The binder covers a patch formed by two helical stretches and the loop between them, on a PapB/FocB family transcriptional regulator of fimbrial expression from Escherichia coli. The patch combines aliphatic side chains, serines and tyrosines with a few charged residues.

Target sequence: MCKDDTKCCPKINSNELYPGGVDEKHFLLLVSIAPIYSVNVYKSLRAYFVEGRSRRYICDNYKINNGYLTVSINKINNLHRSLIRILRYYV

The binder is a nanobody (VHH) with this starting sequence: QVQLVESGGGLVQAGGSLRLSCAASGSISYILFMGWYRQAPGKQRELVAAINIAGLPDYADSVKGRFTISRDNAKNTVYLQMNSLKPGDTAVYYCNLLGVSDSDASEYWGQGTQVTVSS

Modelled complex:
């Protein structure tokens, strides 16, 4: 039932970013802070957060194992949570 | 609009060196990676080298120890020093940028520059 852009996307201030629920420019800003050194890891995370691909698809189509993919996803979500907590000091 | 301008390709003898450069221009907020891919006839385009926003390089195994990527952040320019060139390095080299601009696109490509290594 995702016919409205505002209803399809998780709230920016939620504590977790869902697969496929992250806008492209939002994702790029997160990884600019992260940072990610490997292009393969960057593309794996983009497939997860922006494109909404399954973990199985990503492991099969990119050279990344599930354990490292999980660590990388957690890195992005931990950054997201930190940004939510400090936002009040900048707005 | 992001534009990528490559230079430095050409013909070189095996064992020789070339230096590629790529300058990015346009409305760019952040550059996450800049670097090069290459494509030989009948082959898939493959990553050669990239450098991230923090200056950390990512090299293909086939070029490690021979190629060095570096970045001039003030000029949004990336350089690829290619030493000990082999005939197998012959390809069109494409500059690539992953980043944030005014558009929705996150990935940009140059027009390519030919590198030919003769034996």
């Amino acid at each position: 039932m995702c016919k409205d852009d505002t209803k399809c996307c998780p709230k920016i201030n939620s504590n977790e970013l869902y697969p496929g629920g992250v806008d492209e420019k939002h994702f790029l800003l997160l990884v600019s802070i992260a940072p990610i050194y490997s292009v393969n890891v960057y593309k794996s995370l983009r497939a997860y957060f922006v494109e909404g691909r399954s973990r199985r698809y990503i492991c099969d189509n990119y050279k990344i194992n599930n354990g490292y993919l999980t660590v990388s996803i957690n890195k992005i979500n931990n950054l997201h949570r930190s940004l939510i907590r400090i936002l009040r000091y900048y707005v | 609009q992001v534009q990528l301008v490559e230079s430095g390709g050409g013909l070189v003898q095996a064992g020789g060196s070339l230096r590629l450069s790529c300058a990015a221009s346009g409305s760019i907020s952040y550059i996450l990676f800049m670097g090069w891919y290459r494509q030989a006839p009948g082959k898939q385009r493959e990553l050669v080298a990239a450098i991230n926003i923090a200056g950390l390089p990512d090299y293909a195994d086939s070029v490690k120890g021979r190629f060095t990527i570096s970045r001039d952040n003030a000029k949004n320019t990336v350089y690829l020093q290619m030493n000990s060139l082999k005939p197998g390095d012959t390809a069109v080299y494409y500059c690539n940028l992953l980043g944030v601009s005014d558009s929705d696109a996150s990935e940009y490509w140059g027009q390519g520059t030919q590198v030919t290594v003769s034996s």

All structures and outcomes here come from computer prediction, and none has been measured experimentally. Residues are numbered sequentially along each chain, not by an antibody scheme.

At the start, CDR1 lies across both helices and the loop, CDR2 meets target Ile36, Tyr37 and Val39, and CDR3 reaches target Glu24, Lys25, Leu28, Tyr42 and Lys43.

## Mutant L32F

Binder Leu32 in CDR1, which rests against target Leu28, Val31, Ser32 and Tyr42, becomes phenylalanine. The mutant comes out behind the starting design in the prediction and is dropped. It cannot be placed on the target with confidence, which suggests that the space between the helices suits leucine better than a larger, rigid ring.

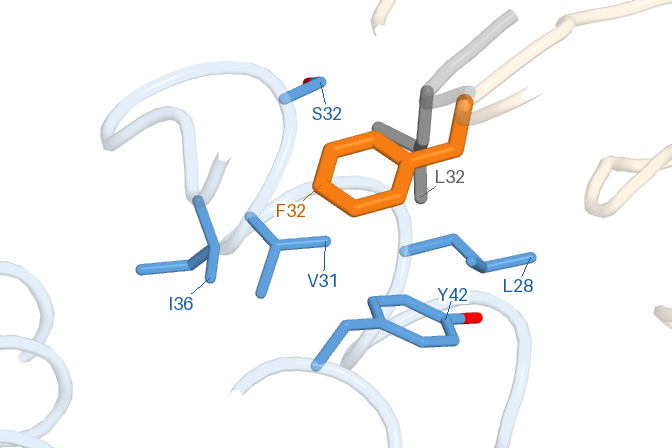
L32F with the old side chain in gray, the new one in orange, and target Leu28, Val31, Ser32, Ile36 and Tyr42 in blue. The close-ups each come from a single predicted structure, whose polar contacts are dashed; the discussion ignores those that don't recur across predictions.

## Mutant P57H

Histidine replaces Pro57 in CDR2, which only grazes target Tyr37. In the prediction this comes out ahead, and it becomes the running best.

His57 makes a backbone hydrogen bond to target Tyr37, and the binder shifts. Its Ala50 now meets target Tyr37, its Ile53 meets target Ser32, and its Asn52 bonds to the backbone of target Ala34. Binder Tyr30, Tyr37 and Leu47 let go of target Leu29, Lys43 and Val39, respectively. Proline has no backbone NH and restricts the chain, so its removal may matter as much as the histidine itself.

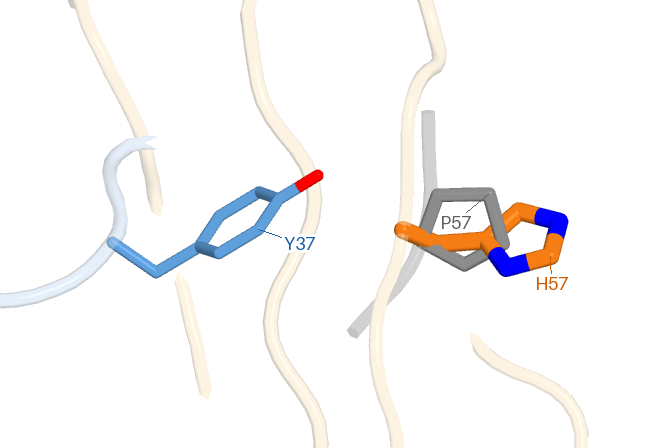
P57H beside target Tyr37, with the old binder laid onto the new pose.

## Mutant L98I

Leu98 in CDR3, in contact with target Val39 and Tyr42, changes to isoleucine. The mutant comes out behind the running best in the prediction, so leucine stays.

Ile98 keeps only target Tyr42, and the binder moves. Binder Asp58 and Ser106 gain contacts, but those that Ala50, Asn52 and Ile53 acquired with P57H disappear. Branching closer to the backbone probably fits this spot less well.

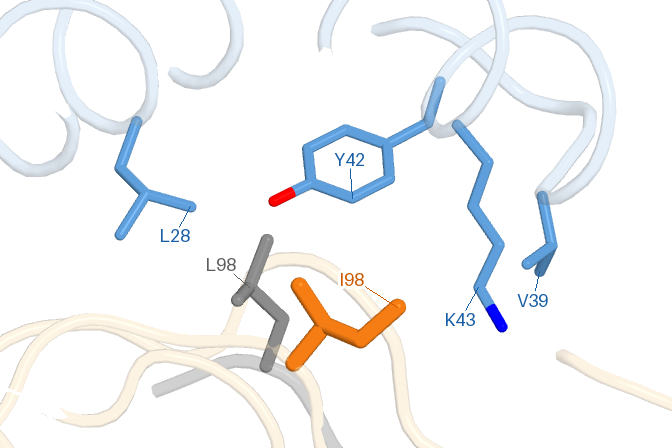
L98I with target Leu28, Val39, Tyr42 and Lys43, the old binder superimposed on the new pose.

## Mutant N52Y

This mutation puts tyrosine in place of binder Asn52, which hydrogen bonds to the backbone of target Ala34 and lies against target Tyr37. It comes out far behind in the prediction and is discarded. No reliable binding arrangement emerges. A small amide can tuck against the target loop's backbone, where a bulky ring probably has no room.

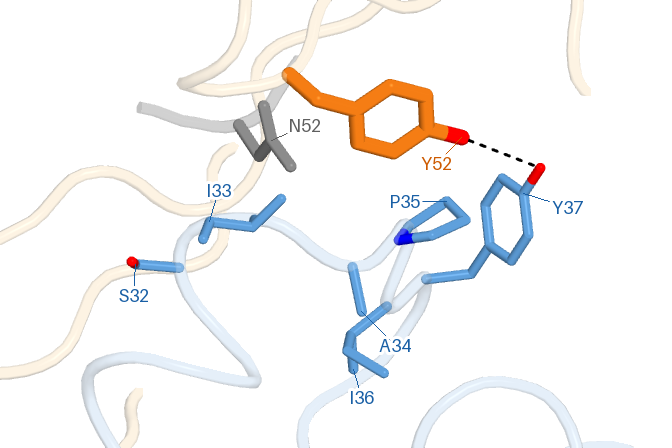
N52Y with the target stretch from Ser32 to Tyr37.

## Mutant A54E

Ala54 in CDR2 touches target Ile33 and is exchanged for glutamate. The prediction has the mutant coming out behind, and alanine is retained. Glu54 still touches the same isoleucine, so the cost may lie in holding a charge beside a hydrophobic side chain.

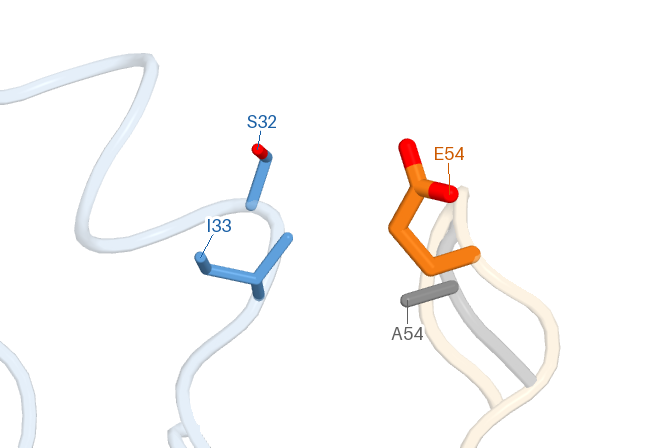
A54E next to target Ser32 and Ile33.

## Mutant V100I

Binder Val100, which sits against target Leu28, grows by one carbon to isoleucine. The two designs come out about level in the prediction, and the running best keeps valine. Ile100 has the same partner, so the extra carbon seems to be tolerated without adding anything useful.

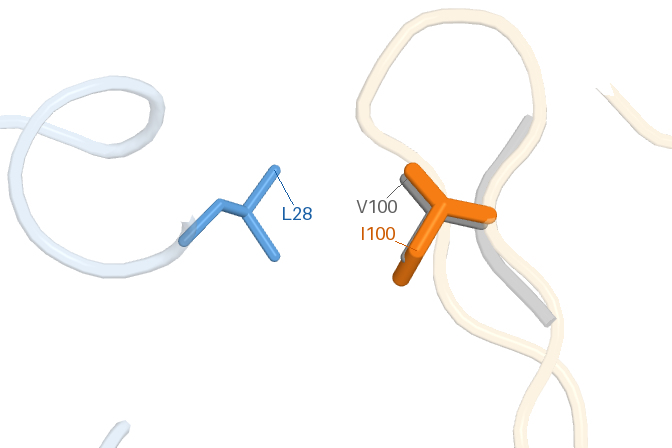
V100I beside target Leu28.

## Mutant I51M

Methionine takes the place of Ile51 in CDR2, a residue in marginal contact with target Tyr37. This mutant comes out behind in the prediction and is not kept.

Met51 has no consistent target contact. Binder Phe33 trades target Ser38 for Val31, binder Leu32 loses target Val31, and binder Glu107 gains a salt bridge to target Lys43. These scattered changes suggest that position 51 acts indirectly, by supporting the binding loops.

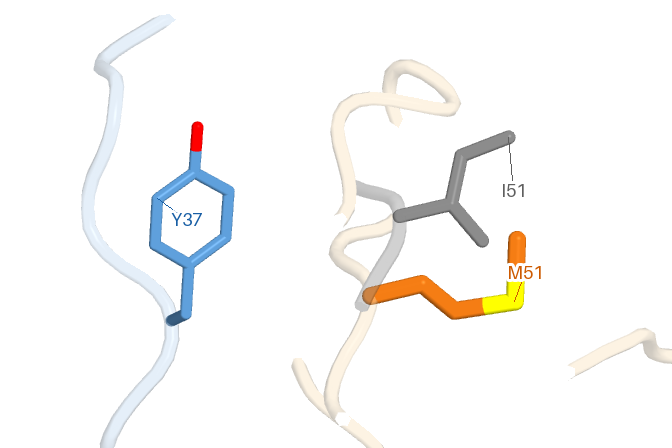
I51M near target Tyr37.

## Mutant F33Y

Phe33 in CDR1 lies along target Ile36, Tyr37, Ser38 and Val39, and the mutation adds a hydroxyl to its ring. The mutant comes out far ahead in the prediction, so the running best now carries both P57H and F33Y.

Tyr33 keeps the packing against target Ile36, Tyr37 and Ser38 and hydrogen bonds to the backbone of target Val39. Binder Tyr30 also settles on target Leu28 and bonds to target Ser32, whose backbone gains a bond from binder Asn52. The hydroxyl probably anchors a ring that already fits, helping nearby residues to engage.

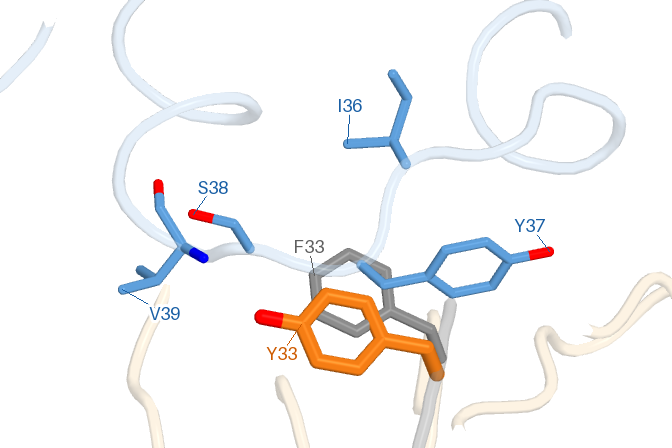
F33Y with target Ile36, Tyr37, Ser38 and Val39.

## Mutant A105E

Ala105 in CDR3, which rests on target Tyr42, becomes glutamate. In the prediction it comes out far behind the new running best, and the mutation is dropped. Glu105 touches target Tyr42 and Lys43 but forms no salt bridge with the lysine. Partly burying an unpaired charge is a plausible cause.

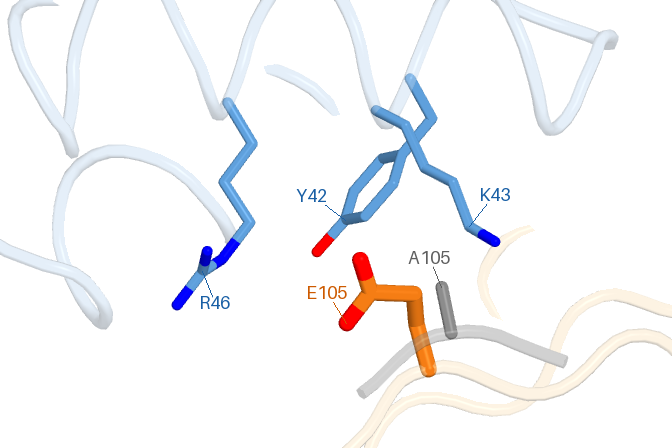
A105E with target Tyr42, Lys43 and Arg46.

## Mutant S29T

Threonine replaces Ser29, a CDR1 residue with no stable target contact. The result comes out roughly even in the prediction, and serine stays. Thr29 does not engage the target either, so its added methyl group probably has little to affect.

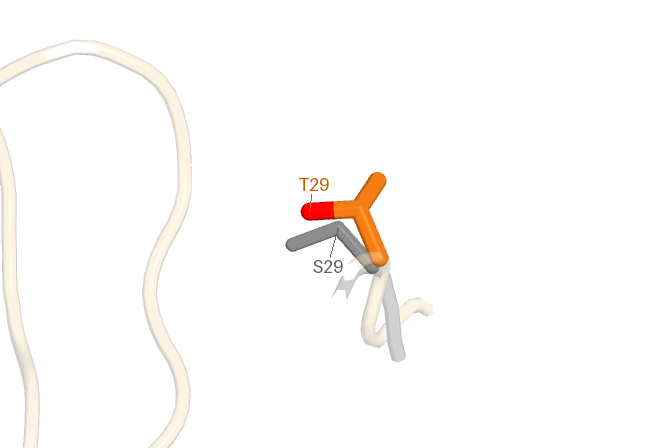
S29T, with no target residue near enough to draw.

## Mutant D104R

This mutation reverses the charge of binder Asp104, which has no lasting contact with the target. The mutant comes out behind in the prediction and is set aside. Arg104 also finds no partner, and binder Leu56 loses its contact with target Ala34. The contacts give no direct explanation.

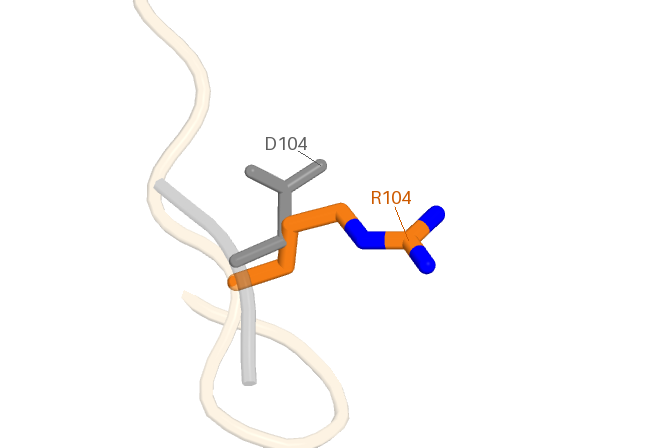
D104R, with no target residue within drawing range.

## Mutant E107D

Binder Glu107, lying against target Val39, is shortened to aspartate. It comes out far behind in the prediction, so glutamate remains. Asp107 still touches that valine, but binder Tyr30 loses its hydrogen bond to target Ser32. Since the charge is unchanged, side chain length presumably matters, though the contacts hardly explain so large a setback.

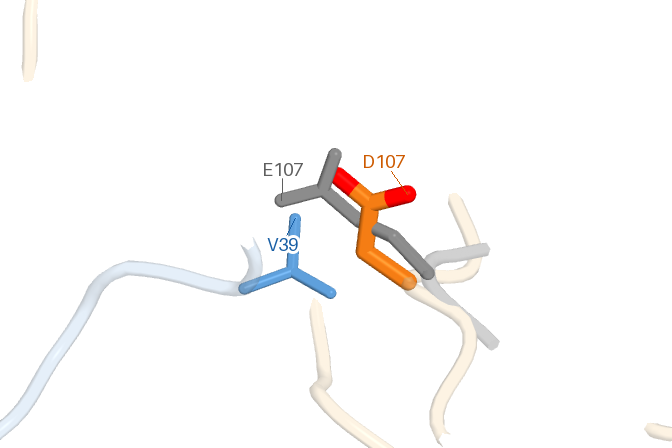
E107D beside target Val39.

## Mutant I51L

Binder Ile51, still just brushing target Tyr37, becomes leucine. The mutant comes out far behind in the prediction and is discarded. Its placement on the target is uncertain. Together with I51M, this suggests that hydrophobicity is not enough here, and that CDR2 relies on isoleucine's branched shape.

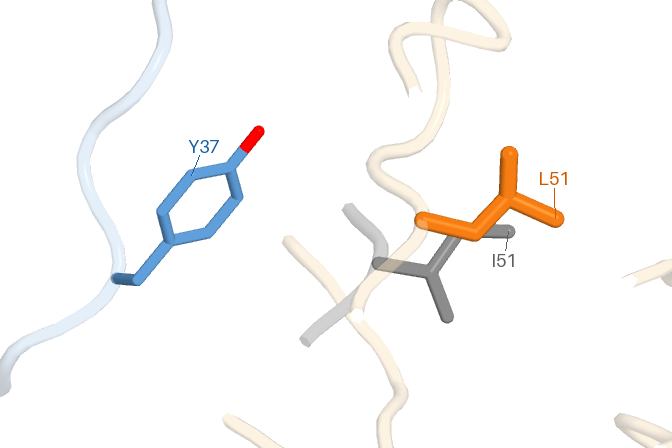
I51L near target Tyr37.

## Mutant L98A

Alanine replaces binder Leu98, which contacts target Val39 and Tyr42. In the prediction this comes out far behind, leaving the running best unchanged. No dependable pose is found, probably because trimming the side chain leaves a hydrophobic gap. With L98I also behind, the position appears to need both the size and the shape of leucine.

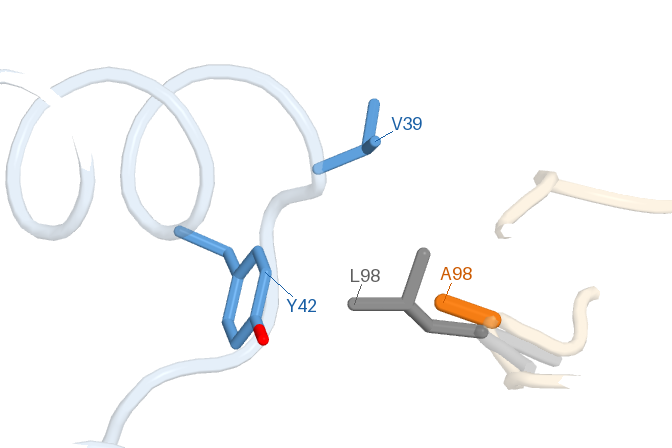
L98A with target Val39 and Tyr42, the mutant laid onto the earlier design's pose.

## Mutant D102N

Asp102 in CDR3, which only skims target Glu24, changes to neutral asparagine. The mutant comes out behind in the prediction, and aspartate is kept. Asn102 has no persistent target contact. Removing a negative charge near a glutamate might have been expected to help, and the contacts do not show why it does not.

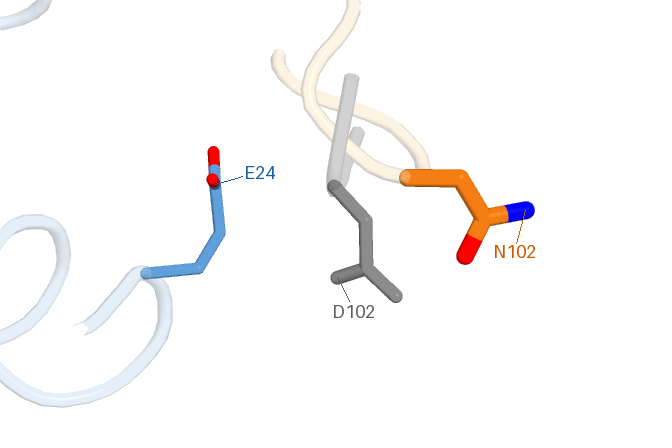
D102N near target Glu24.

## Mutant S101L

Ser101 in CDR3, which has no regular partner on the target, becomes leucine. This comes out far behind in the prediction and is not carried forward. Leu101 gains no stable contact, while binder Leu56 loses target Ala34 and binder Val100 loses target Tyr42. The bulkier residue may alter the shape of CDR3.

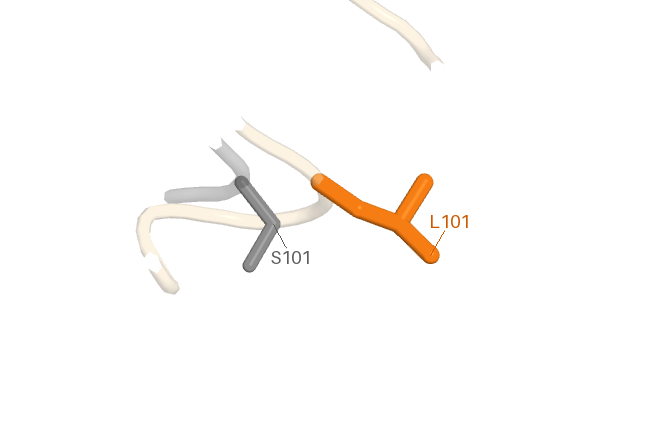
S101L, with no target residue close enough to show.

## The resulting design

The best design overall carries F33Y and P57H: QVQLVESGGGLVQAGGSLRLSCAASGSISYILYMGWYRQAPGKQRELVAAINIAGLHDYADSVKGRFTISRDNAKNTVYLQMNSLKPGDTAVYYCNLLGVSDSDASEYWGQGTQVTVSS

It comes out far ahead of the starting design in the prediction, and its interface is modelled with moderate confidence. In this model the backbone hydrogen bond to target Tyr37 comes from binder Leu56 rather than His57.

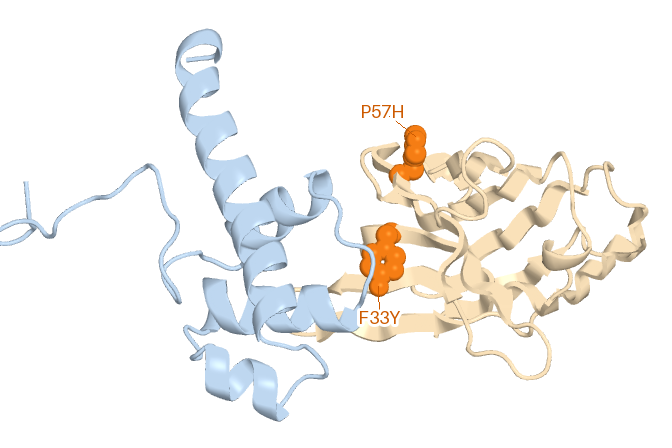
The whole final complex, with the target in pale blue, the binder in pale orange, and the side chains changed by F33Y and P57H as orange spheres.

## What this target wants

The predictions favor a binder that combines close packing with hydrogen bonds to the target's backbone in and around the loop. Binder position 33 does best with tyrosine, whose ring covers the loop while it bonds to target Val39. Position 52 suits the small amide of asparagine, which bonds to target Ser32 and Ala34. Histidine is preferred to proline at 57, probably because it lets CDR2 settle around target Tyr37.

On the helices, the predictions favor aliphatic side chains against target Leu28, Val31, Val39 and Tyr42: leucine at binder positions 32 and 98, and valine or isoleucine at 100. Binder Tyr30 adds packing and a hydrogen bond on the first helix.

They disfavor aromatic bulk at binder positions 32 and 52, glutamate in place of the alanines at 54 and 105, and even conservative replacements of Ile51, Leu98 or Glu107. Binder Ser101, Asp102 and Asp104 are also preferred to the alternatives tried, so a residue with little target contact is not necessarily free to change.